# Engineering a nanobody against a putative gamma-glutamylcyclotransferase

The target is a putative gamma-glutamylcyclotransferase, or possibly one domain of it. The site considered here is largely helical, with contributions from loops and strands, and it mixes hydrophobic side chains, glycines and acidic residues.

Target sequence: MNRLFVYGTLCPNRENAHILGGIGGDWQKAFVRGTVHILDWGPDKGLPAIVLNQKDALVEGYLFSTEKLQENWQMLDDFEGFQYQRVQTEVHLDSGEKILAWTYVMKEQD

Starting nanobody (VHH) sequence: QGQLVESGGGLVQPGGSLRLSCADAGSTSRNFIMGWYRQAPGKERELVARILVGGGIEYADFVKGRFTISRDNAKSTLYLQMNSLKPEDTAMYYCAKERPRKSGTNTVYWGQGTRVTVSA

Folding the sequences together gives this model.
Amino acid sequence: MNRLFVYGTLCPNRENAHILGGIGGDWQKAFVRGTVHILDWGPDKGLPAIVLNQKDALVEGYLFSTEKLQENWQMLDDFEGFQYQRVQTEVHLDSGEKILAWTYVMKEQD
Amino acid sequence: QGQLVESGGGLVQPGGSLRLSCADAGSTSRNFIMGWYRQAPGKERELVARILVGGGIEYADFVKGRFTISRDNAKSTLYLQMNSLKPEDTAMYYCAKERPRKSGTNTVYWGQGTRVTVSA
């Protein structure tokens, strides 16, 4: 799967846009259902972390698409760190189309 | 992680060329931004060129096509080819590798630098 949904600092014109900009790919507006929390602990304190839930409102973000993601998942996972987990989810496009993509969510606690 | 070794600096006339090298004996550079910075006397350290973690390349505006950054993955070496050198390029040149962080200050590992002097 060559798609990543982002909703935080990896977005275009945000602090970490250079990470995906360095990979290069296509961007489009997209949405997922969930609730964004602000982490209150750890190295990523203050950053947004979503908890996906089909009953929640749509969260606006961006879908990043490129074949080059296949060779960059390890780097992206290392960048996101231990407070996040990569999962697949249904993403809603402006067209009304629904498509599967990866996204980084709040890490589940054991 | 602070095992960056620069070489290739020296004295050169205006219009001349130099090739700087930076050997990275430490960790892989796959997860690092690799770049060249410079600092002239009395000035702040400034970016010259960098290769982003995905392979994209950025140059400072003052480069204007005169310098080329490149990397040899087999040798774990970063290069800066500097052509059409001007007296204004006189500075200490540093190799850096930077682990991007989601928040806060990135961890940056610096070399000791190599001096470039451009004068008649």

All structures and effects on binding described here are predictions that experiments would have to confirm.

Initially, the binder's CDR1 loop meets target Met75 and Asp78, CDR2 lies against target Ile19, Gly22 and Met75, and CDR3 reaches toward target Phe79, Glu80 and Tyr84. Each variant is built from the running best and compared with it, beginning with the starting design.

## G54V

G54V ranks far worse than the starting design. Binder Gly54, in CDR2, only grazes target Gly22, Ile23 and Asn72, yet with valine there the nanobody cannot be placed reliably. A branched side chain may crowd the target or restrict the loop's backbone.

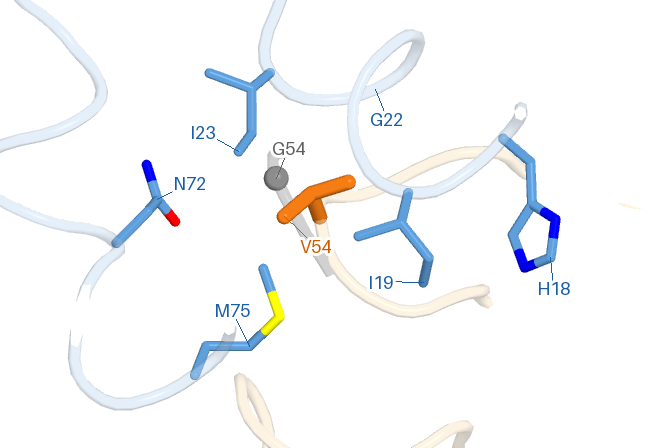
G54V near target Gly22, Ile23 and Asn72, with the old residue in gray, the new one in orange and target residues in blue. The close-ups each come from a single predicted structure, whose polar contacts are dashed; a bond that most other predictions lack is treated as absent in the text.

## G54Y+R101T

The pair G54Y+R101T scores far below the starting design. Tyrosine puts a large ring at binder position 54, while threonine replaces a CDR3 arginine that lightly touches target Asn16 and Phe79. No dependable complex emerges. Crowding by the ring is plausible, but the two effects cannot be separated.

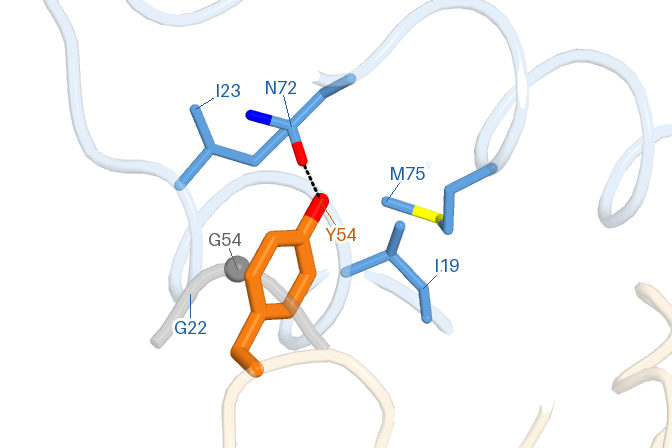
G54Y with target Ile19, Gly22, Ile23, Asn72 and Met75.

## G55Q

With G55Q, the design ranks worse. Binder Gly55 makes only marginal contact with target Gly22, and the variant's binding mode is uncertain. So small a contact does not explain the loss, although the loop may need a conformation that glycine adopts more easily.

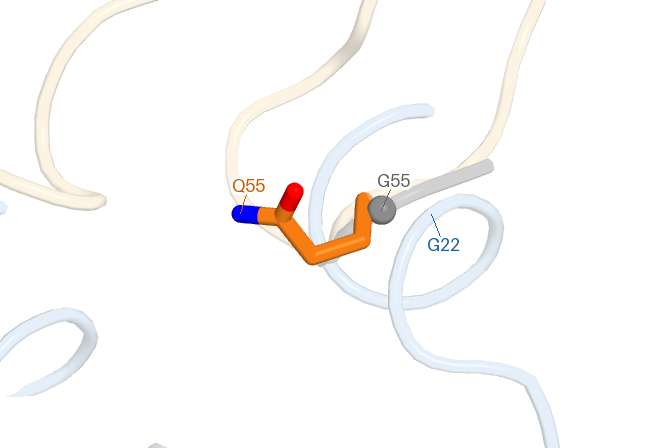
G55Q beside target Gly22.

## K102S+S103T

K102S+S103T scores far below the starting design. Binder Lys102 lies against target Leu47, Phe79, Glu80 and Tyr84, forming a salt bridge with Glu80 and a hydrogen bond with Tyr84. Binder Ser103 hydrogen-bonds to the backbone of target Pro43.

The variant has no reliable placement. Lysine's long hydrocarbon stem and charged tip suit this hydrophobic and acidic patch, and serine offers neither, though the threonine may also contribute to the loss.

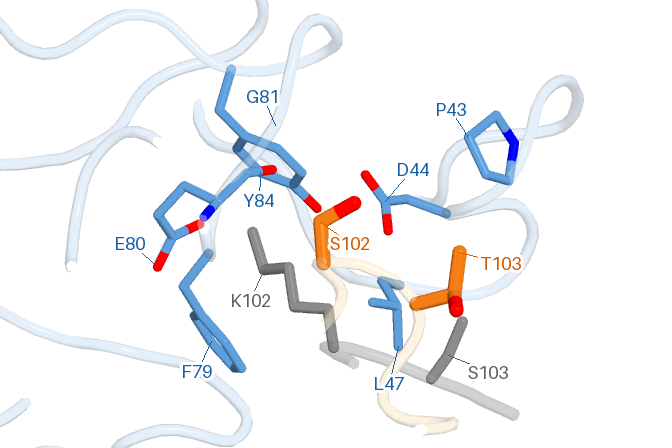
K102S+S103T laid onto the earlier design's pose, with target Pro43, Leu47, Phe79, Glu80 and Tyr84.

## V53M+G56N

V53M+G56N ranks better and becomes the running best. Binder Val53 rests against target Ile19 and Met75, whereas Met53 in this model rests against Met75 alone. Binder Asn56 keeps glycine's backbone hydrogen bond with target Gly22, packs against that residue and adds a hydrogen bond to the backbone of target Gly21.

Elsewhere, binder Gly55 gains a backbone hydrogen bond with target Gly22, and binder Arg30 gains contact with target Met75 and a salt bridge with Asp78. Binder Pro100 loses its packing against target Phe79. The target's glycines leave its backbone accessible, which probably suits asparagine's amide, but neither substitution can be credited alone.

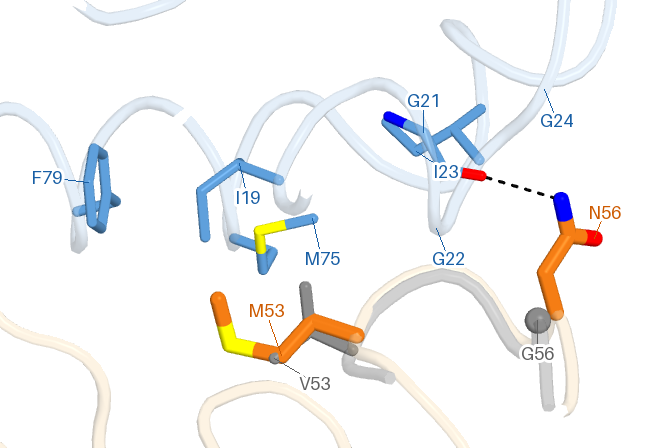
V53M+G56N with target Ile19, Gly21, Gly22, Met75 and Phe79.

## N31F+G54A

Adding N31F+G54A makes the design rank far worse. Binder Asn31 hydrogen-bonds to target Asp78, which a phenylalanine side chain cannot do. Alanine adds a methyl group where binder Gly54 skims target Gly22, Ile23, Asn72 and Met75. Either change could be responsible, and the modelled complex is too uncertain to tell.

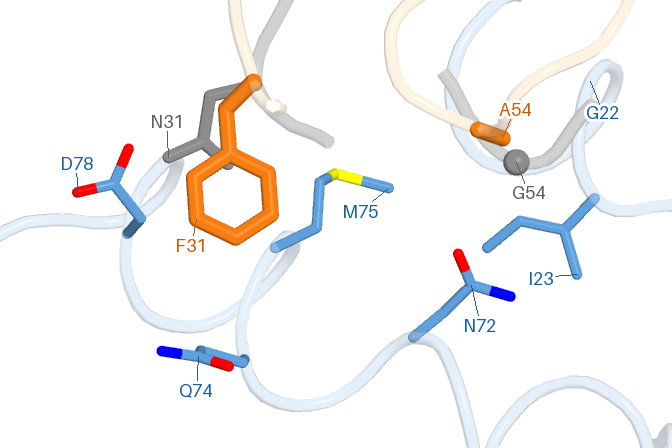
N31F+G54A with target Gly22, Ile23, Asn72, Met75 and Asp78.

## G54A+K102R

G54A+K102R scores far below the running best. In that design, binder Lys102 forms salt bridges with target Asp44 and Glu80. Arginine preserves the charge, yet no convincing complex results. Its broader tip may fit poorly, the methyl group at binder position 54 may interfere, or both.

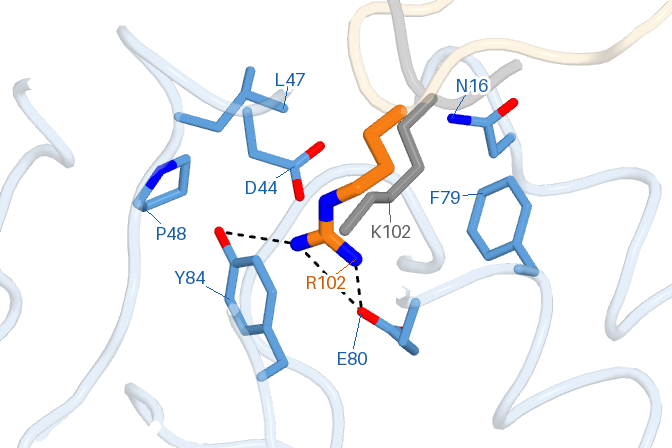
K102R among target Asp44, Leu47, Phe79, Glu80 and Tyr84.

## S103D

S103D scores above the running best and is carried forward with V53M+G56N. Neither side chain does much directly: binder Ser103 now only brushes target Pro43, and Asp103 only brushes target Thr9 and Leu47.

The neighboring residues change more. Binder Pro100 gains packing against target His18, and the backbones of binder Arg101 and Lys102 gain hydrogen bonds to target Asn16 and Thr9, respectively. Salt bridges from binder Arg30 to target Asp78 and from binder Lys102 to target Asp44 are lost. Aspartate may therefore act indirectly, by changing how CDR3 sits.

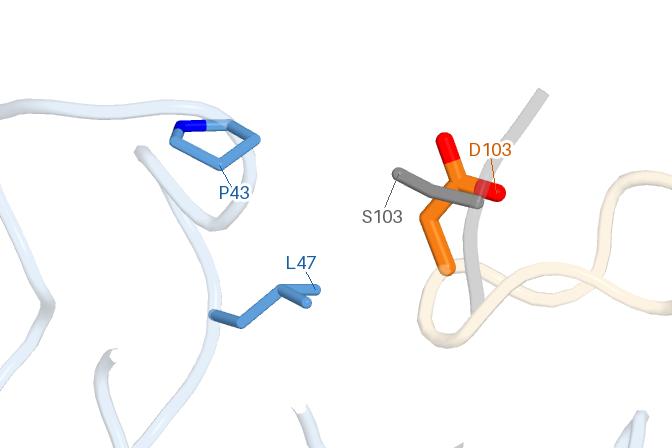
S103D near target Pro43 and Leu47.

## G54A

On its own, G54A ranks worse than the new running best. Alanine turns glycine's light contact with target Gly22 and Ile23 into packing, and binder Met53 reaches target Phe79. However, target Gly22 loses its packing with binder Leu52 and its backbone hydrogen bond with binder Gly55. The bond from binder Asn31 to target Asp78 also disappears. Even a methyl group seems to unseat its neighbors, so added local contact need not mean a better fit.

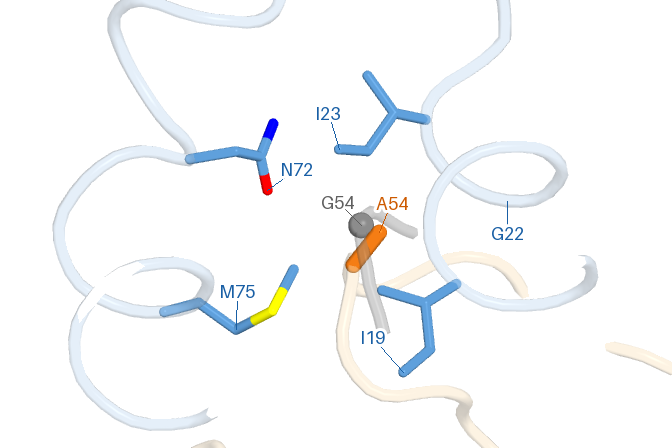
G54A with target Ile19, Gly22, Ile23, Asn72 and Met75.

## N56D+K102A

The combination N56D+K102A ranks far worse. Binder Asn56 hydrogen-bonds to the backbone of target Gly21, and aspartate lacks its amide donor. Alanine has neither the reach of binder Lys102 toward target Leu47, Phe79 and Tyr84 nor the charge to pair with Glu80. Both losses could matter, and no trustworthy structure distinguishes them.

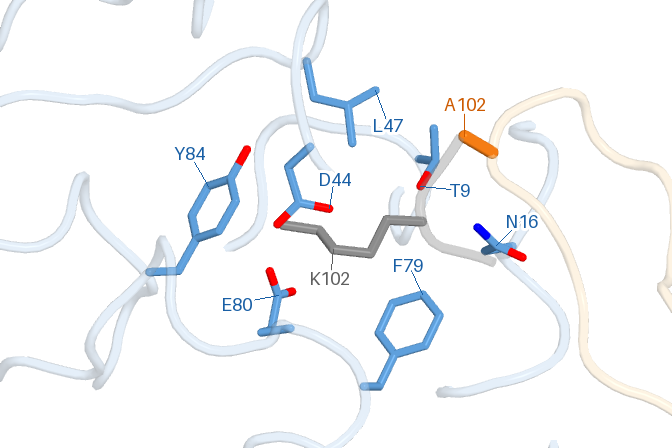
K102A laid onto the earlier design's pose, with target Leu47, Phe79, Glu80 and Tyr84.

## P100N

P100N scores far below the running best. Binder Pro100 sits against target His18 and Ile19, whereas asparagine hardly reaches target His18 and Phe79. The backbone hydrogen bonds from binder Arg101 to target Asn16 and from binder Lys102 to target Thr9 vanish. Lys102 also leaves target Tyr84, though it regains its salt bridge with target Asp44. Proline probably supplies both a nonpolar surface and a constraint that positions CDR3.

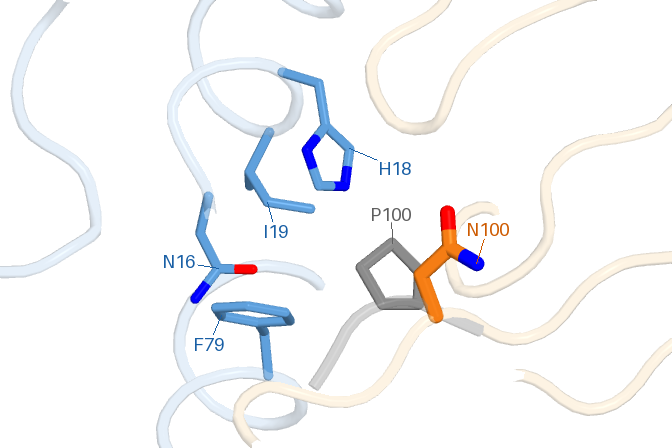
P100N with target Asn16, His18, Ile19 and Phe79.

## M53Y+K102F

With M53Y+K102F, the design ranks far worse. In the running best, binder Met53 contacts both Ile19 and Met75 of the target, and binder Lys102 pairs with target Glu80. The variant cannot be positioned with confidence. Rigid rings may fit less well than these flexible chains, and phenylalanine cannot form the salt bridge.

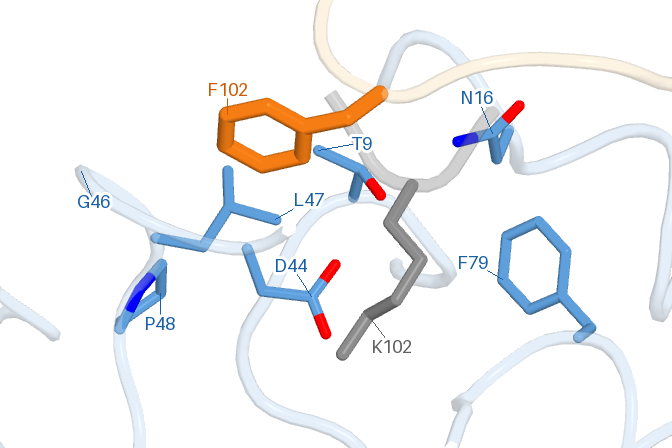
K102F laid onto the earlier design's pose, with target Thr9, Asn16, Asp44, Leu47 and Phe79.

## N31D

N31D scores far below the running best. Binder Asn31 touches and hydrogen-bonds to target Asp78, while aspartate brings a second negative charge close to it. Because the two side chains are similar in shape, repulsion and the loss of a donor are the likely causes. CDR3 also changes, losing its packing against target His18 and hydrogen bonds to target Thr9 and Asn16, while recovering the salt bridge with target Asp44.

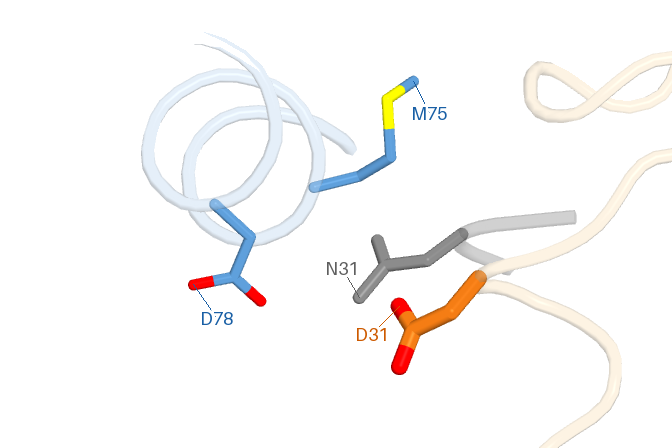
N31D beside target Met75 and Asp78.

## M53V+N56I

M53V+N56I ranks far worse than the running best. Valine shortens the side chain facing target Ile19 and Met75, and isoleucine removes the amide beside target Gly21 and Gly22. No reliable complex is predicted. Since the starting design accommodates valine, isoleucine is the likelier cause, although this pair does not isolate it.

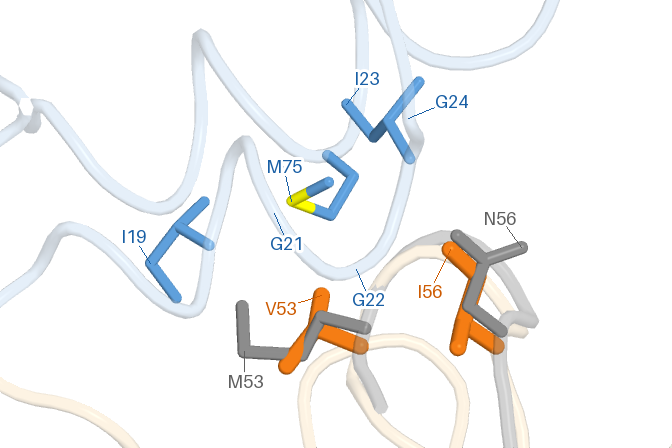
M53V+N56I with target Ile19, Gly21, Gly22 and Met75.

## M53V+K102W

The variant M53V+K102W scores far below the running best. Besides shortening binder Met53, it replaces the lysine that pairs with target Glu80 with a bulky, neutral ring. Its placement is unresolved, but the result is consistent with hydrophobic bulk being a poor substitute for lysine's shape and charge.

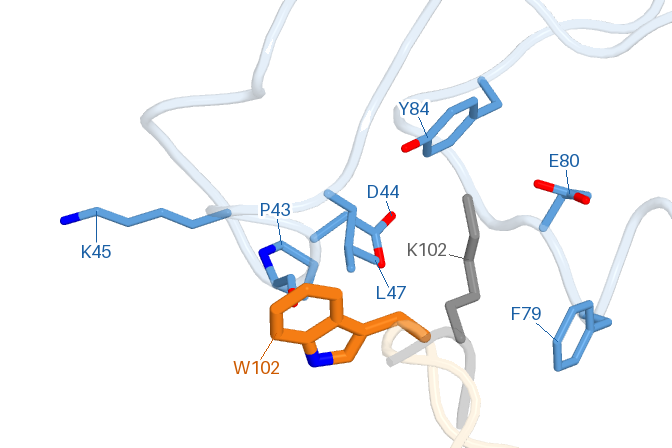
K102W laid onto the earlier design's pose, with target Asp44, Leu47, Phe79, Glu80 and Tyr84.

## L52D

L52D ranks far worse than the running best. Binder Leu52 covers target Gly22, and with aspartate there the model finds no dependable arrangement. A short, charged side chain probably gives up that packing and is costly to bury against the helix.

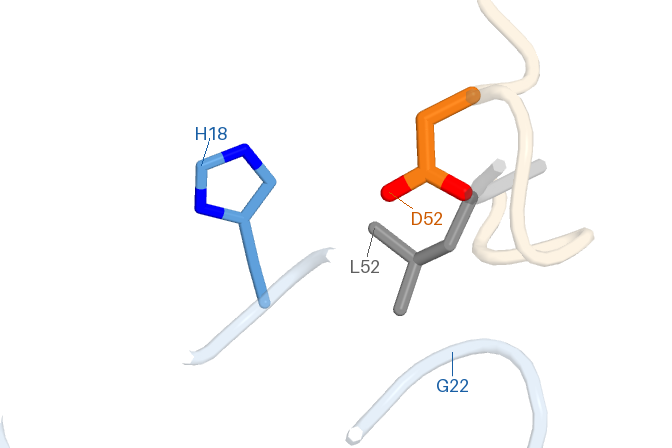
L52D near target His18 and Gly22.

## The best design: V53M+G56N+S103D

The best design overall carries V53M+G56N+S103D. It ranks far better than the starting design, and its interface is predicted with moderate confidence.

Final sequence: QGQLVESGGGLVQPGGSLRLSCADAGSTSRNFIMGWYRQAPGKERELVARILMGGNIEYADFVKGRFTISRDNAKSTLYLQMNSLKPEDTAMYYCAKERPRKDGTNTVYWGQGTRVTVSA

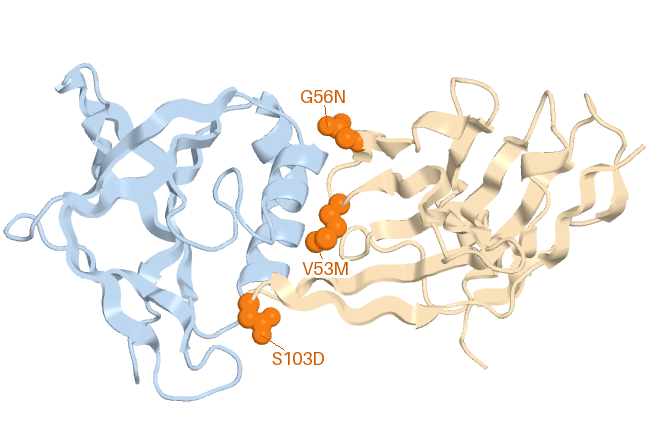
The whole final complex, with the target in pale blue, the binder in pale orange and side chains that differ from the start as orange spheres.

## What this target wants from a binder

Around target Gly21 and Gly22, the predictions favor a close approach by CDR2. Binder Leu52 supplies nonpolar packing, while Gly54 and Gly55 are best left as glycine, with even alanine disfavored at position 54. Binder Met53 and Asn56 are favored as a pair, offering a flexible hydrophobic chain to target Ile19 and Met75 and an amide to the exposed target backbone.

In CDR3, they favor binder Pro100 against target His18 and Ile19, backbone hydrogen bonds to target Thr9 and Asn16, and aspartate over serine at binder position 103. The long, positively charged binder Lys102 crosses target Leu47, Phe79 and Tyr84 to pair with Glu80. Every variant replacing it ranks far worse, although each also carries a second substitution.

In CDR1, they favor a neutral hydrogen-bond donor, binder Asn31, opposite target Asp78, with binder Arg30 resting against target Met75. The clearest changes to avoid, for predicted binding, are negative charge at binder position 31 or 52, added bulk at 54 or 55, and loss of the proline at 100.